# Shaping a minibinder against cystatin-B

The target is cystatin-B, an inhibitor of cysteine proteases: MVDRLGGYSDIKPATDETQNICDAVKSNVEENTNKTYLEFKAVEYRVQIVAGVNYLIKVHVGGSDFLHMYVFQGPLLEGKADTKLKRVERHKNEDPLEPIRPYS

The starting design is a minibinder of 73 residues: QVRILEGAEAEEVKRAFREKYSEEYPAGRFSVVVYTYGGRFYLDVFGPDAPYDEPELQFEAPSLEALKAEVLR

Backbone model:
């Protein structure tokens, strides 16, 4: 059996749409980390195409603190696409924006 | 902007997958979806508890005809 799932894209600079995605899940991130973020600025991202889009987003949250956020934006169904926070990790600026690999 | 495809050609791709992979990915346990994004075409295979964001398998091609060929490869 060969796994044919494609990987995440090269790193791209954040856009207004990237920030909109971050803003849509901000409250979920704050619940997950038990923090309130005054700064929450997307700086770059990668995408993986599934039946929707998986985003891996680097977010600056003040000083030397960053988050790597995994967000799924679902397919367009009846004019709507749901956005779901999958995972959040705490990072520093020098940490590479690399997807975690599943254990095998 | 991922758009789920339904129709005769998409169903033909799903049928090709079902026929070739019936033992590894039986229809009673795995779902398949055909979709388009960025001018390319995809078939994803999901387990019984897996959402759209966690496919077990994915095929990709520049057309539905090519996608079927990839499934049958």

The site includes the target's N-terminal segment, the hairpin from Ile49 to Asn54, and a neighbouring patch formed by Phe72, Pro75, Leu76 and Lys86. The binder meets it with a three-stranded sheet, its own N terminus, and the loop between its second and third strands. All structures and effects described here come from a prediction model, and real binding may differ.

Each new design is built on, and compared with, the best one so far, called the working design.

## The binder's loops and third strand

What does P55I do in the loop leading into the binder's third strand? It is expected to reduce affinity. Pro55 rests against target Val50, and with isoleucine the model can no longer place the binder with confidence. Both side chains are nonpolar, but proline also restricts the backbone, which may help shape this loop.

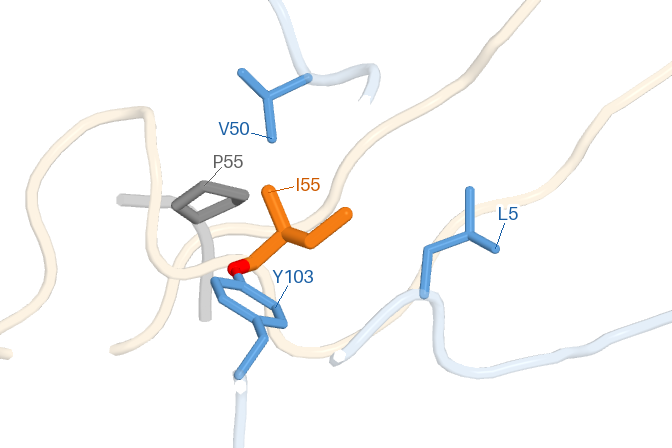
P55I is shown near target Leu5, Val50 and Tyr103, with the old side chain gray, the new one orange and the target's residues blue. These views use one predicted model apiece and draw its polar contacts as dashes; the discussion ignores those that don't recur across predictions.

How does I4R fare near the binder's N terminus? This replacement is expected to lower affinity. Binder Ile4 lies against target Pro75, whereas the arginine design has no reliable bound position. A long, charged side chain is probably a poor partner for the nonpolar proline ring.

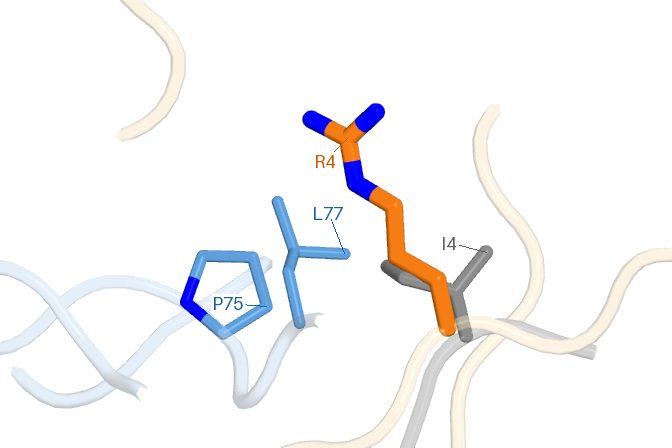
I4R is shown beside target Pro75 and Leu77.

What if I4A is combined with D53E, in the loop before the third strand? A large drop in affinity is expected, and the binding arrangement becomes uncertain. Alanine shortens the side chain that meets target Pro75. Binder Asp53 sits against target Phe72 and Lys86, forms a salt bridge with that lysine, and hydrogen-bonds through its backbone to target Asn54. Glutamate keeps the charge but adds length. Either replacement, or both, could be responsible.

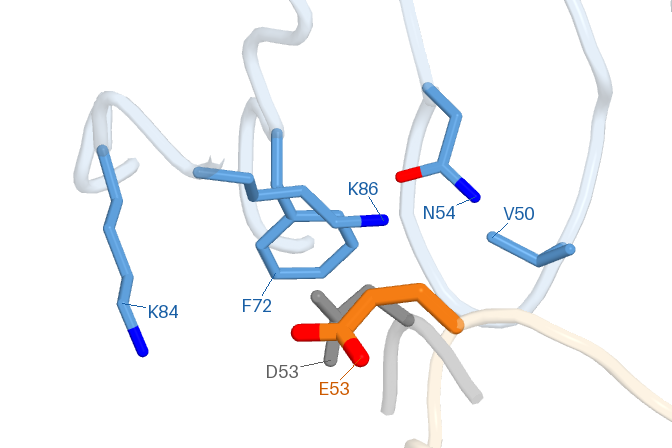
D53E is shown with target Asn54, Phe72 and Lys86.

What comes of pairing Y21E, in a binder loop, with F59L in the third strand? Together they are expected to reduce affinity. Binder Phe59 lies against target Arg4, while leucine only grazes target Met1, Val2 and Arg4. A flat aromatic ring may support arginine better. Neither residue at binder position 21 makes a steady target contact here, but an indirect effect remains possible.

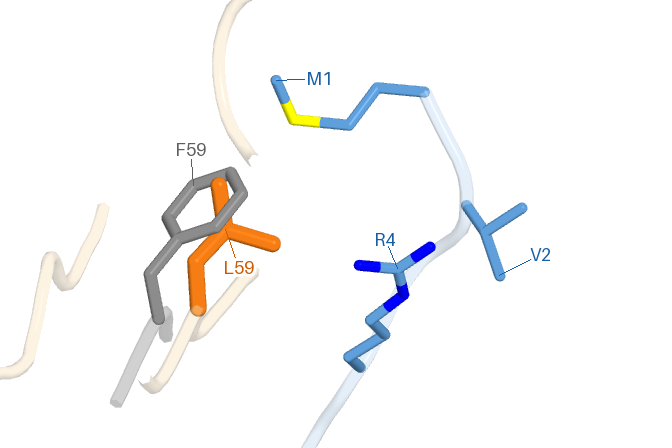
F59L is shown with target Met1, Val2 and Arg4.

How does the binder respond to D53H alone? Affinity is expected to fall. Histidine gives up the negative charge facing target Lys86 and brings a ring into the space beside target Phe72. The complex is too uncertain to reveal new contacts, so crowding and charge loss cannot be told apart.

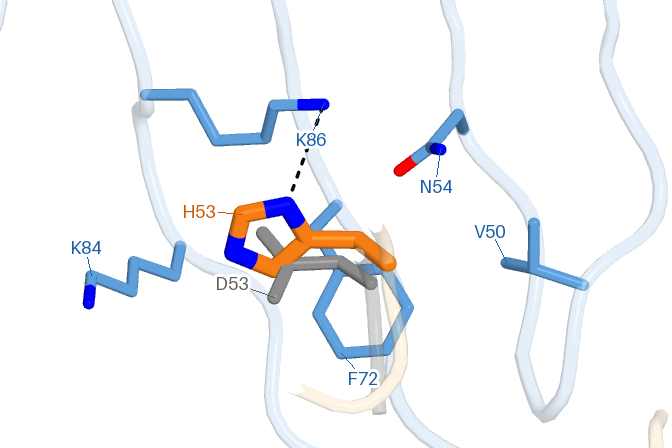
D53H is shown near target Asn54, Phe72 and Lys86.

What happens with Q58W, in the third strand? It is expected to reduce affinity sharply. Binder Gln58 touches target Leu5 and hydrogen-bonds to the backbone of target Ile49. Tryptophan is much bulkier and lacks glutamine's flexible amide, which may explain why no convincing complex emerges.

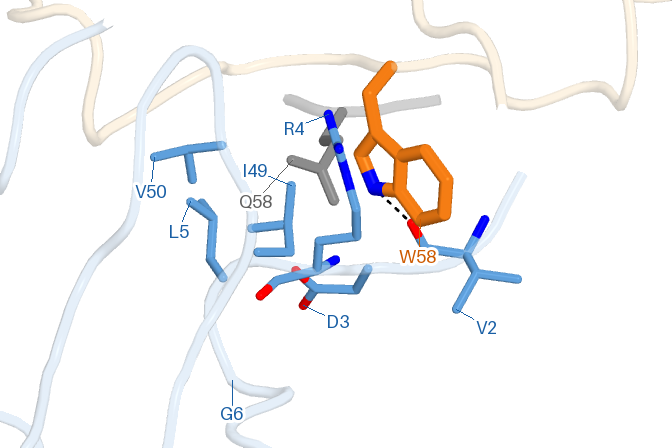
Q58W is shown among target Arg4, Leu5, Ile49 and Val50.

What is the effect of Y52P, in the loop before the third strand? Affinity is expected to stay about the same, and the replacement is not kept. Binder Tyr52 touches target Ala51, Phe72 and Pro75, while proline retains only Phe72. The aromatic ring seems dispensable, although the contacts do not show what offsets the lost packing.

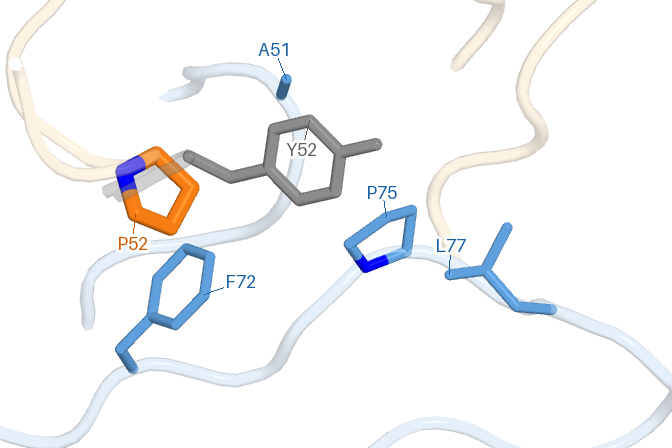
Y52P is shown with target Ala51, Phe72, Pro75 and Leu77.

And what about Y52L at the same position? It is expected to enhance affinity, and it enters the working design. Leucine meets target Ala51, Phe72 and Pro75, just as tyrosine does. Elsewhere, binder Arg3 gains contact with target Leu76, and binder Phe46 eases away from target Ala51. Leucine may suit this nonpolar patch because it is more compact than tyrosine yet reaches further than proline.

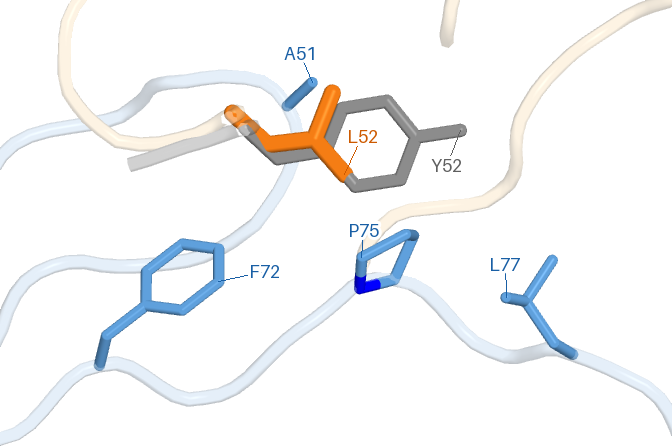
Y52L is shown with target Ala51, Phe72, Pro75 and Leu77.

## The binder's sheet

With Leu52 in place, what does D44I do in the second strand? A large loss of affinity is expected. Binder Asp44 hydrogen-bonds to the backbone of target Ala51, at the tip of the hairpin. Isoleucine's side chain cannot make that bond, and the model finds no dependable placement for this design. Even a hairpin with nonpolar side chains exposes backbone groups that may need a polar partner.

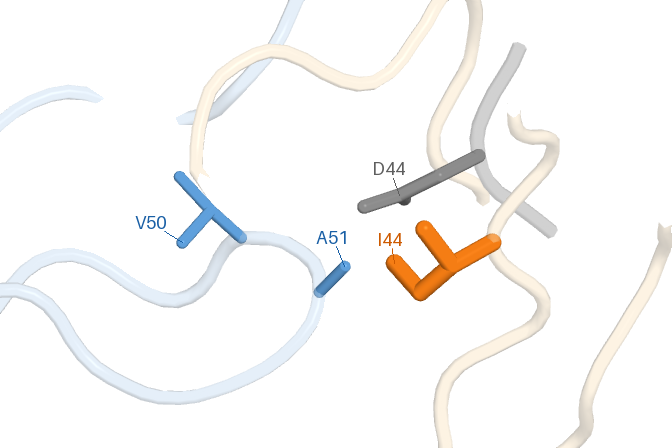
D44I is shown beside target Val50 and Ala51.

How do Y37R in the first strand and F59Y in the third behave together? They are expected to reduce affinity greatly. In the working design, binder Tyr37 covers target Ile49 and Val53, and binder Phe59 touches target Val2. After the replacements, the binder's position is unresolved. Bringing arginine's charge to a nonpolar surface is a plausible cause, but the hydroxyl added at position 59 cannot be ruled out.

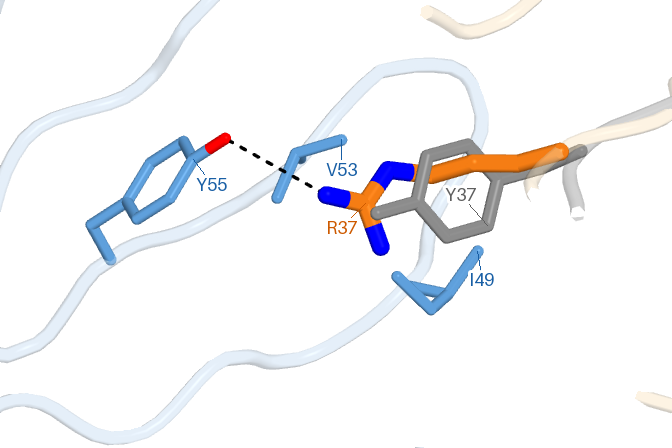
Y37R is shown with target Ile49, Val53 and Tyr55.

Where does F46Y, in the second strand, leave the design? Expected affinity is essentially unchanged, so Phe46 stays. Either ring only brushes target Ala51, which probably leaves the added hydroxyl little to influence. Binder Arg3 loses its contact with target Leu76 at no evident cost.

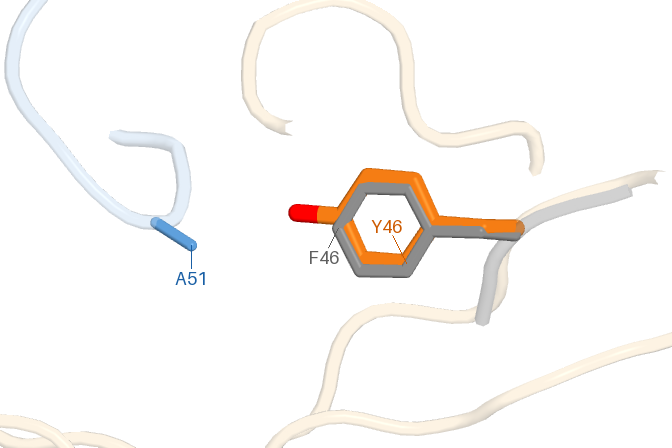
F46Y is shown next to target Ala51.

What follows from the opposite exchange, Y35F, in the first strand? It too is expected to leave affinity about level, and it is not carried forward. Binder Tyr35 packs against target Val50 and Ala51 and hydrogen-bonds to the Val50 backbone. Phenylalanine loses the bond, keeps the packing and also reaches target Ile49. The hydroxyl appears optional, perhaps because the extra packing compensates.

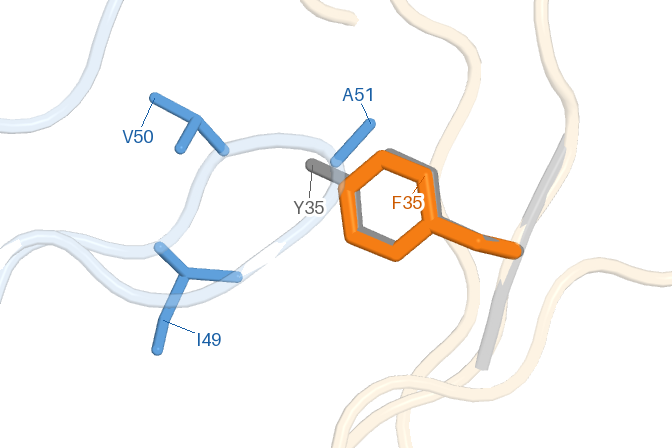
Y35F is shown with target Ile49, Val50 and Ala51.

What happens when L57E and Q58I alter neighbouring positions in the third strand? The pair is expected to reduce affinity. Binder Leu57 lies against target Val2 and Asp3, but glutamate finds no lasting contact, possibly because Asp3 is also negative. Binder Gln58 pairs backbone to backbone with target Arg4, besides touching Leu5 and bonding to Ile49. Isoleucine loses these interactions and only skims target Ile49 and Val50. Binder Arg3 also leaves target Leu76. The cost cannot be assigned to either replacement alone.

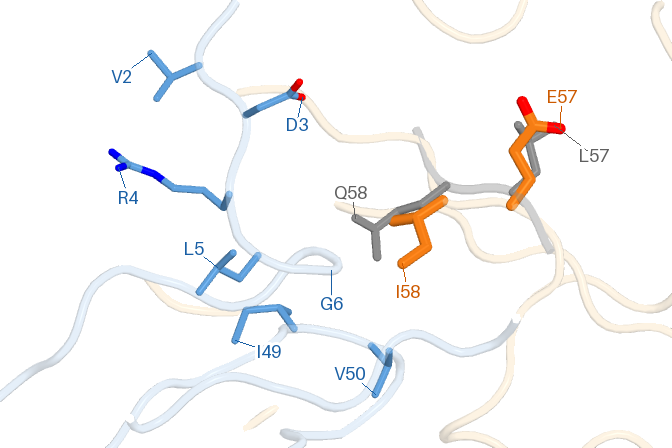
Q58I and L57E are shown with target Val2, Asp3, Arg4, Leu5, Ile49 and Val50.

How does Q58N, which shortens the side chain by one carbon, compare? It is expected to weaken affinity. Asparagine still touches target Leu5, but the hydrogen bonds to the backbones of target Ile49 and Arg4 disappear. Since tryptophan also fares poorly here, the position seems to need both an amide and glutamine's reach.

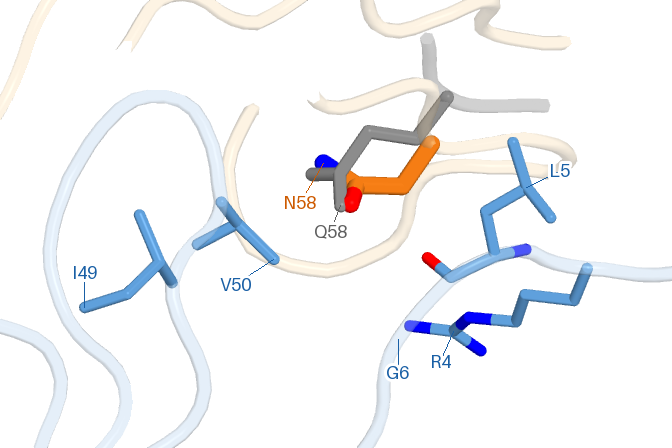
Q58N is shown with target Arg4, Leu5, Ile49 and Val50.

## The binder's N terminus

What does V2Q do at the start of the binder chain? It is expected to reduce affinity substantially. Binder Val2 nestles against target Ala51, Gly52 and Pro75, while its backbone hydrogen-bonds to that of target Leu76. Glutamine is longer and polar, a likely mismatch for this nook, and the predicted complex becomes unreliable.

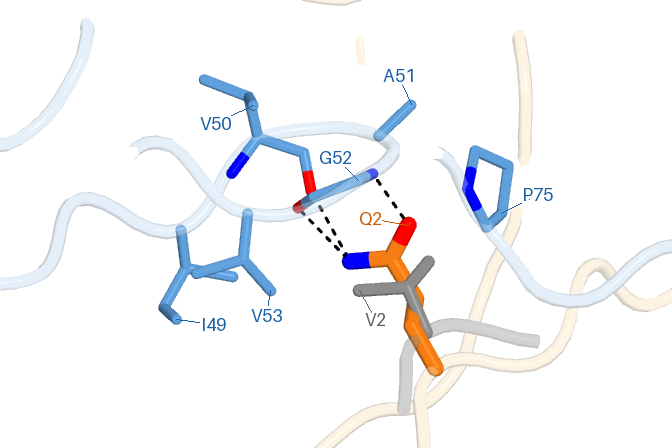
V2Q is shown with target Ala51, Gly52 and Pro75.

How does the shorter amide of V2N fare? Again, a steep fall in affinity is expected, with no clear bound arrangement. Asparagine is closer to valine in size, so length alone is unlikely to explain both results. Burying an amide against target Ala51 and Pro75 probably costs hydrogen bonds to water that this surface cannot replace.

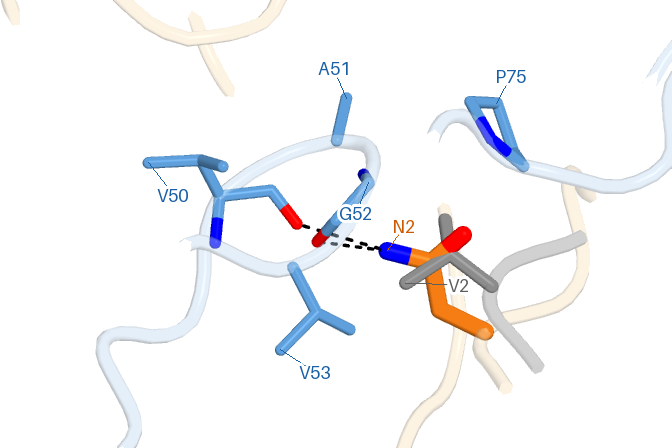
V2N is shown with target Ala51, Gly52 and Pro75.

What about V2M together with Y42Q in the second strand? This design is expected to lose much affinity, and the model cannot settle on how it docks. Methionine is nonpolar but lacks valine's compact, branched shape. Glutamine removes the ring that binder Tyr42 sets against target Ile49. With both changed, the result does not establish whether methionine alone would be tolerated.

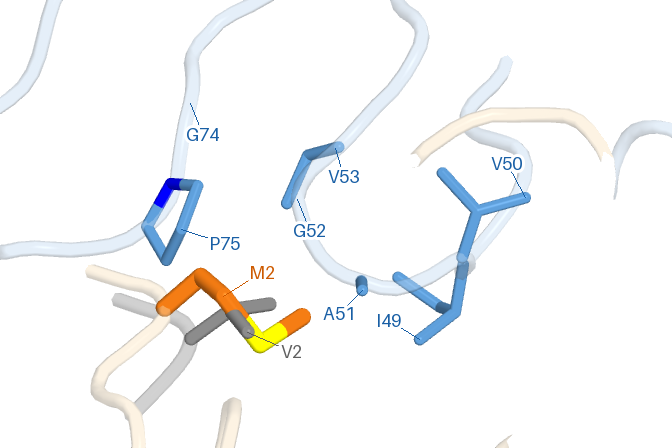
V2M is shown among target Ala51, Gly52, Gly74 and Pro75.

## The loop after the second strand, and the first strand

What results from D49G and D53S, both in the loop between the second and third strands? They are expected to enhance affinity greatly, and both join Leu52 in the working design. Binder position 49 has no steady target contact before or after. Binder Ser53 keeps the backbone hydrogen bond to target Asn54 and the packing against target Phe72 and Lys86, while the salt bridge to Lys86 passes to binder Glu54. Binder Phe59 and Glu70 gain contact with target Arg4. Meanwhile, binder Arg3 loses target Leu76, and binder Tyr37 loses target Val53.

A small residue at position 53 may let the loop settle, which would fit the poorer designs carrying glutamate or histidine there. Glycine may also allow a more comfortable turn. Neither replacement is tested alone, so the credit belongs to the pair.

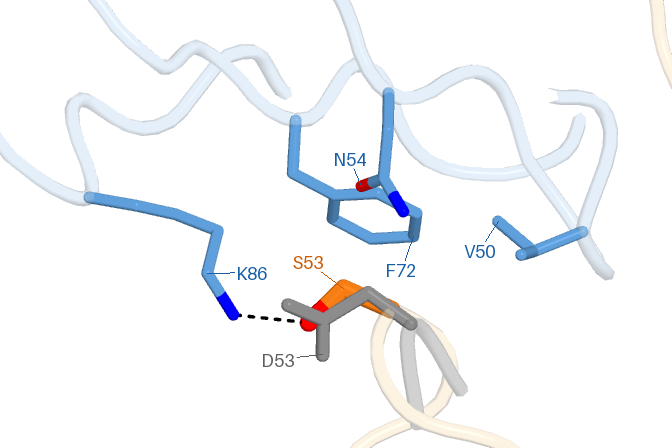
D53S is shown with target Val50, Asn54, Phe72 and Lys86.

On this background, what do Y35F and the loop replacement P48K do? Little change in affinity is expected, and neither is kept. Binder Phe35 again trades the hydrogen bond to target Val50 for contact with target Ile49. Binder position 48 makes no steady target contact as proline or lysine, and binder Leu52 loses contact with target Phe72. The result agrees with the earlier tolerance of phenylalanine at position 35.

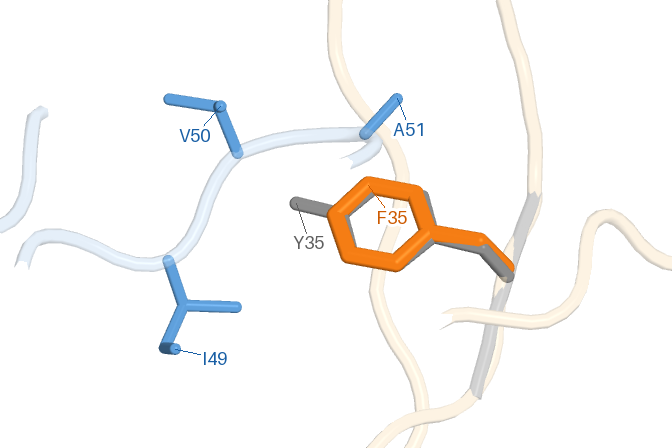
Y35F is shown beside target Ile49, Val50 and Ala51.

## The whole interface

The best design overall carries D49G, Y52L and D53S: QVRILEGAEAEEVKRAFREKYSEEYPAGRFSVVVYTYGGRFYLDVFGPGAPLSEPELQFEAPSLEALKAEVLR

Its interface is predicted with confidence, and its affinity is expected to be far higher than that of the starting design. In this complex, binder Tyr21 and Glu24 also touch target Met1, and binder Glu70 forms a salt bridge with target Arg4.

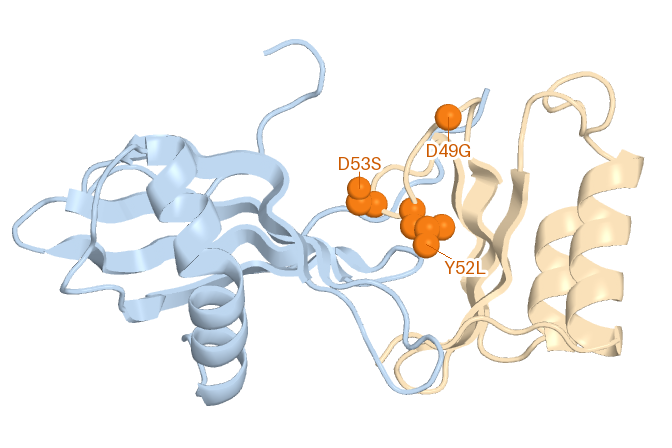
The final complex is shown with the target pale blue, the binder pale orange, and side chains that differ from the start as orange spheres.

Against cystatin-B, the predictions favor nonpolar packing combined with well-placed bonds to the target's backbone. Binder Val2 and Ile4 supply nonpolar side chains beside target Pro75, and Leu52 suits the patch formed by target Ala51, Phe72 and Pro75. Binder Asp44 and Gln58 provide the polar groups that reach the backbones of target Ala51 and Ile49, and Pro55 is preferred to isoleucine beside target Val50. Binder position 35 accepts tyrosine or phenylalanine, as does position 46.

On evidence from paired replacements, the predictions also favor aromatic rings at binder positions 37 and 42 over target Ile49, and Leu57 and Phe59 along the target's N terminus. They favor Gly49 together with a small Ser53, with binder Glu54 supplying the charge for target Lys86. They argue against amides at binder position 2, arginine at 4, a nonpolar side chain in place of Asp44, larger residues at 53, and a shorter or bulkier substitute for Gln58.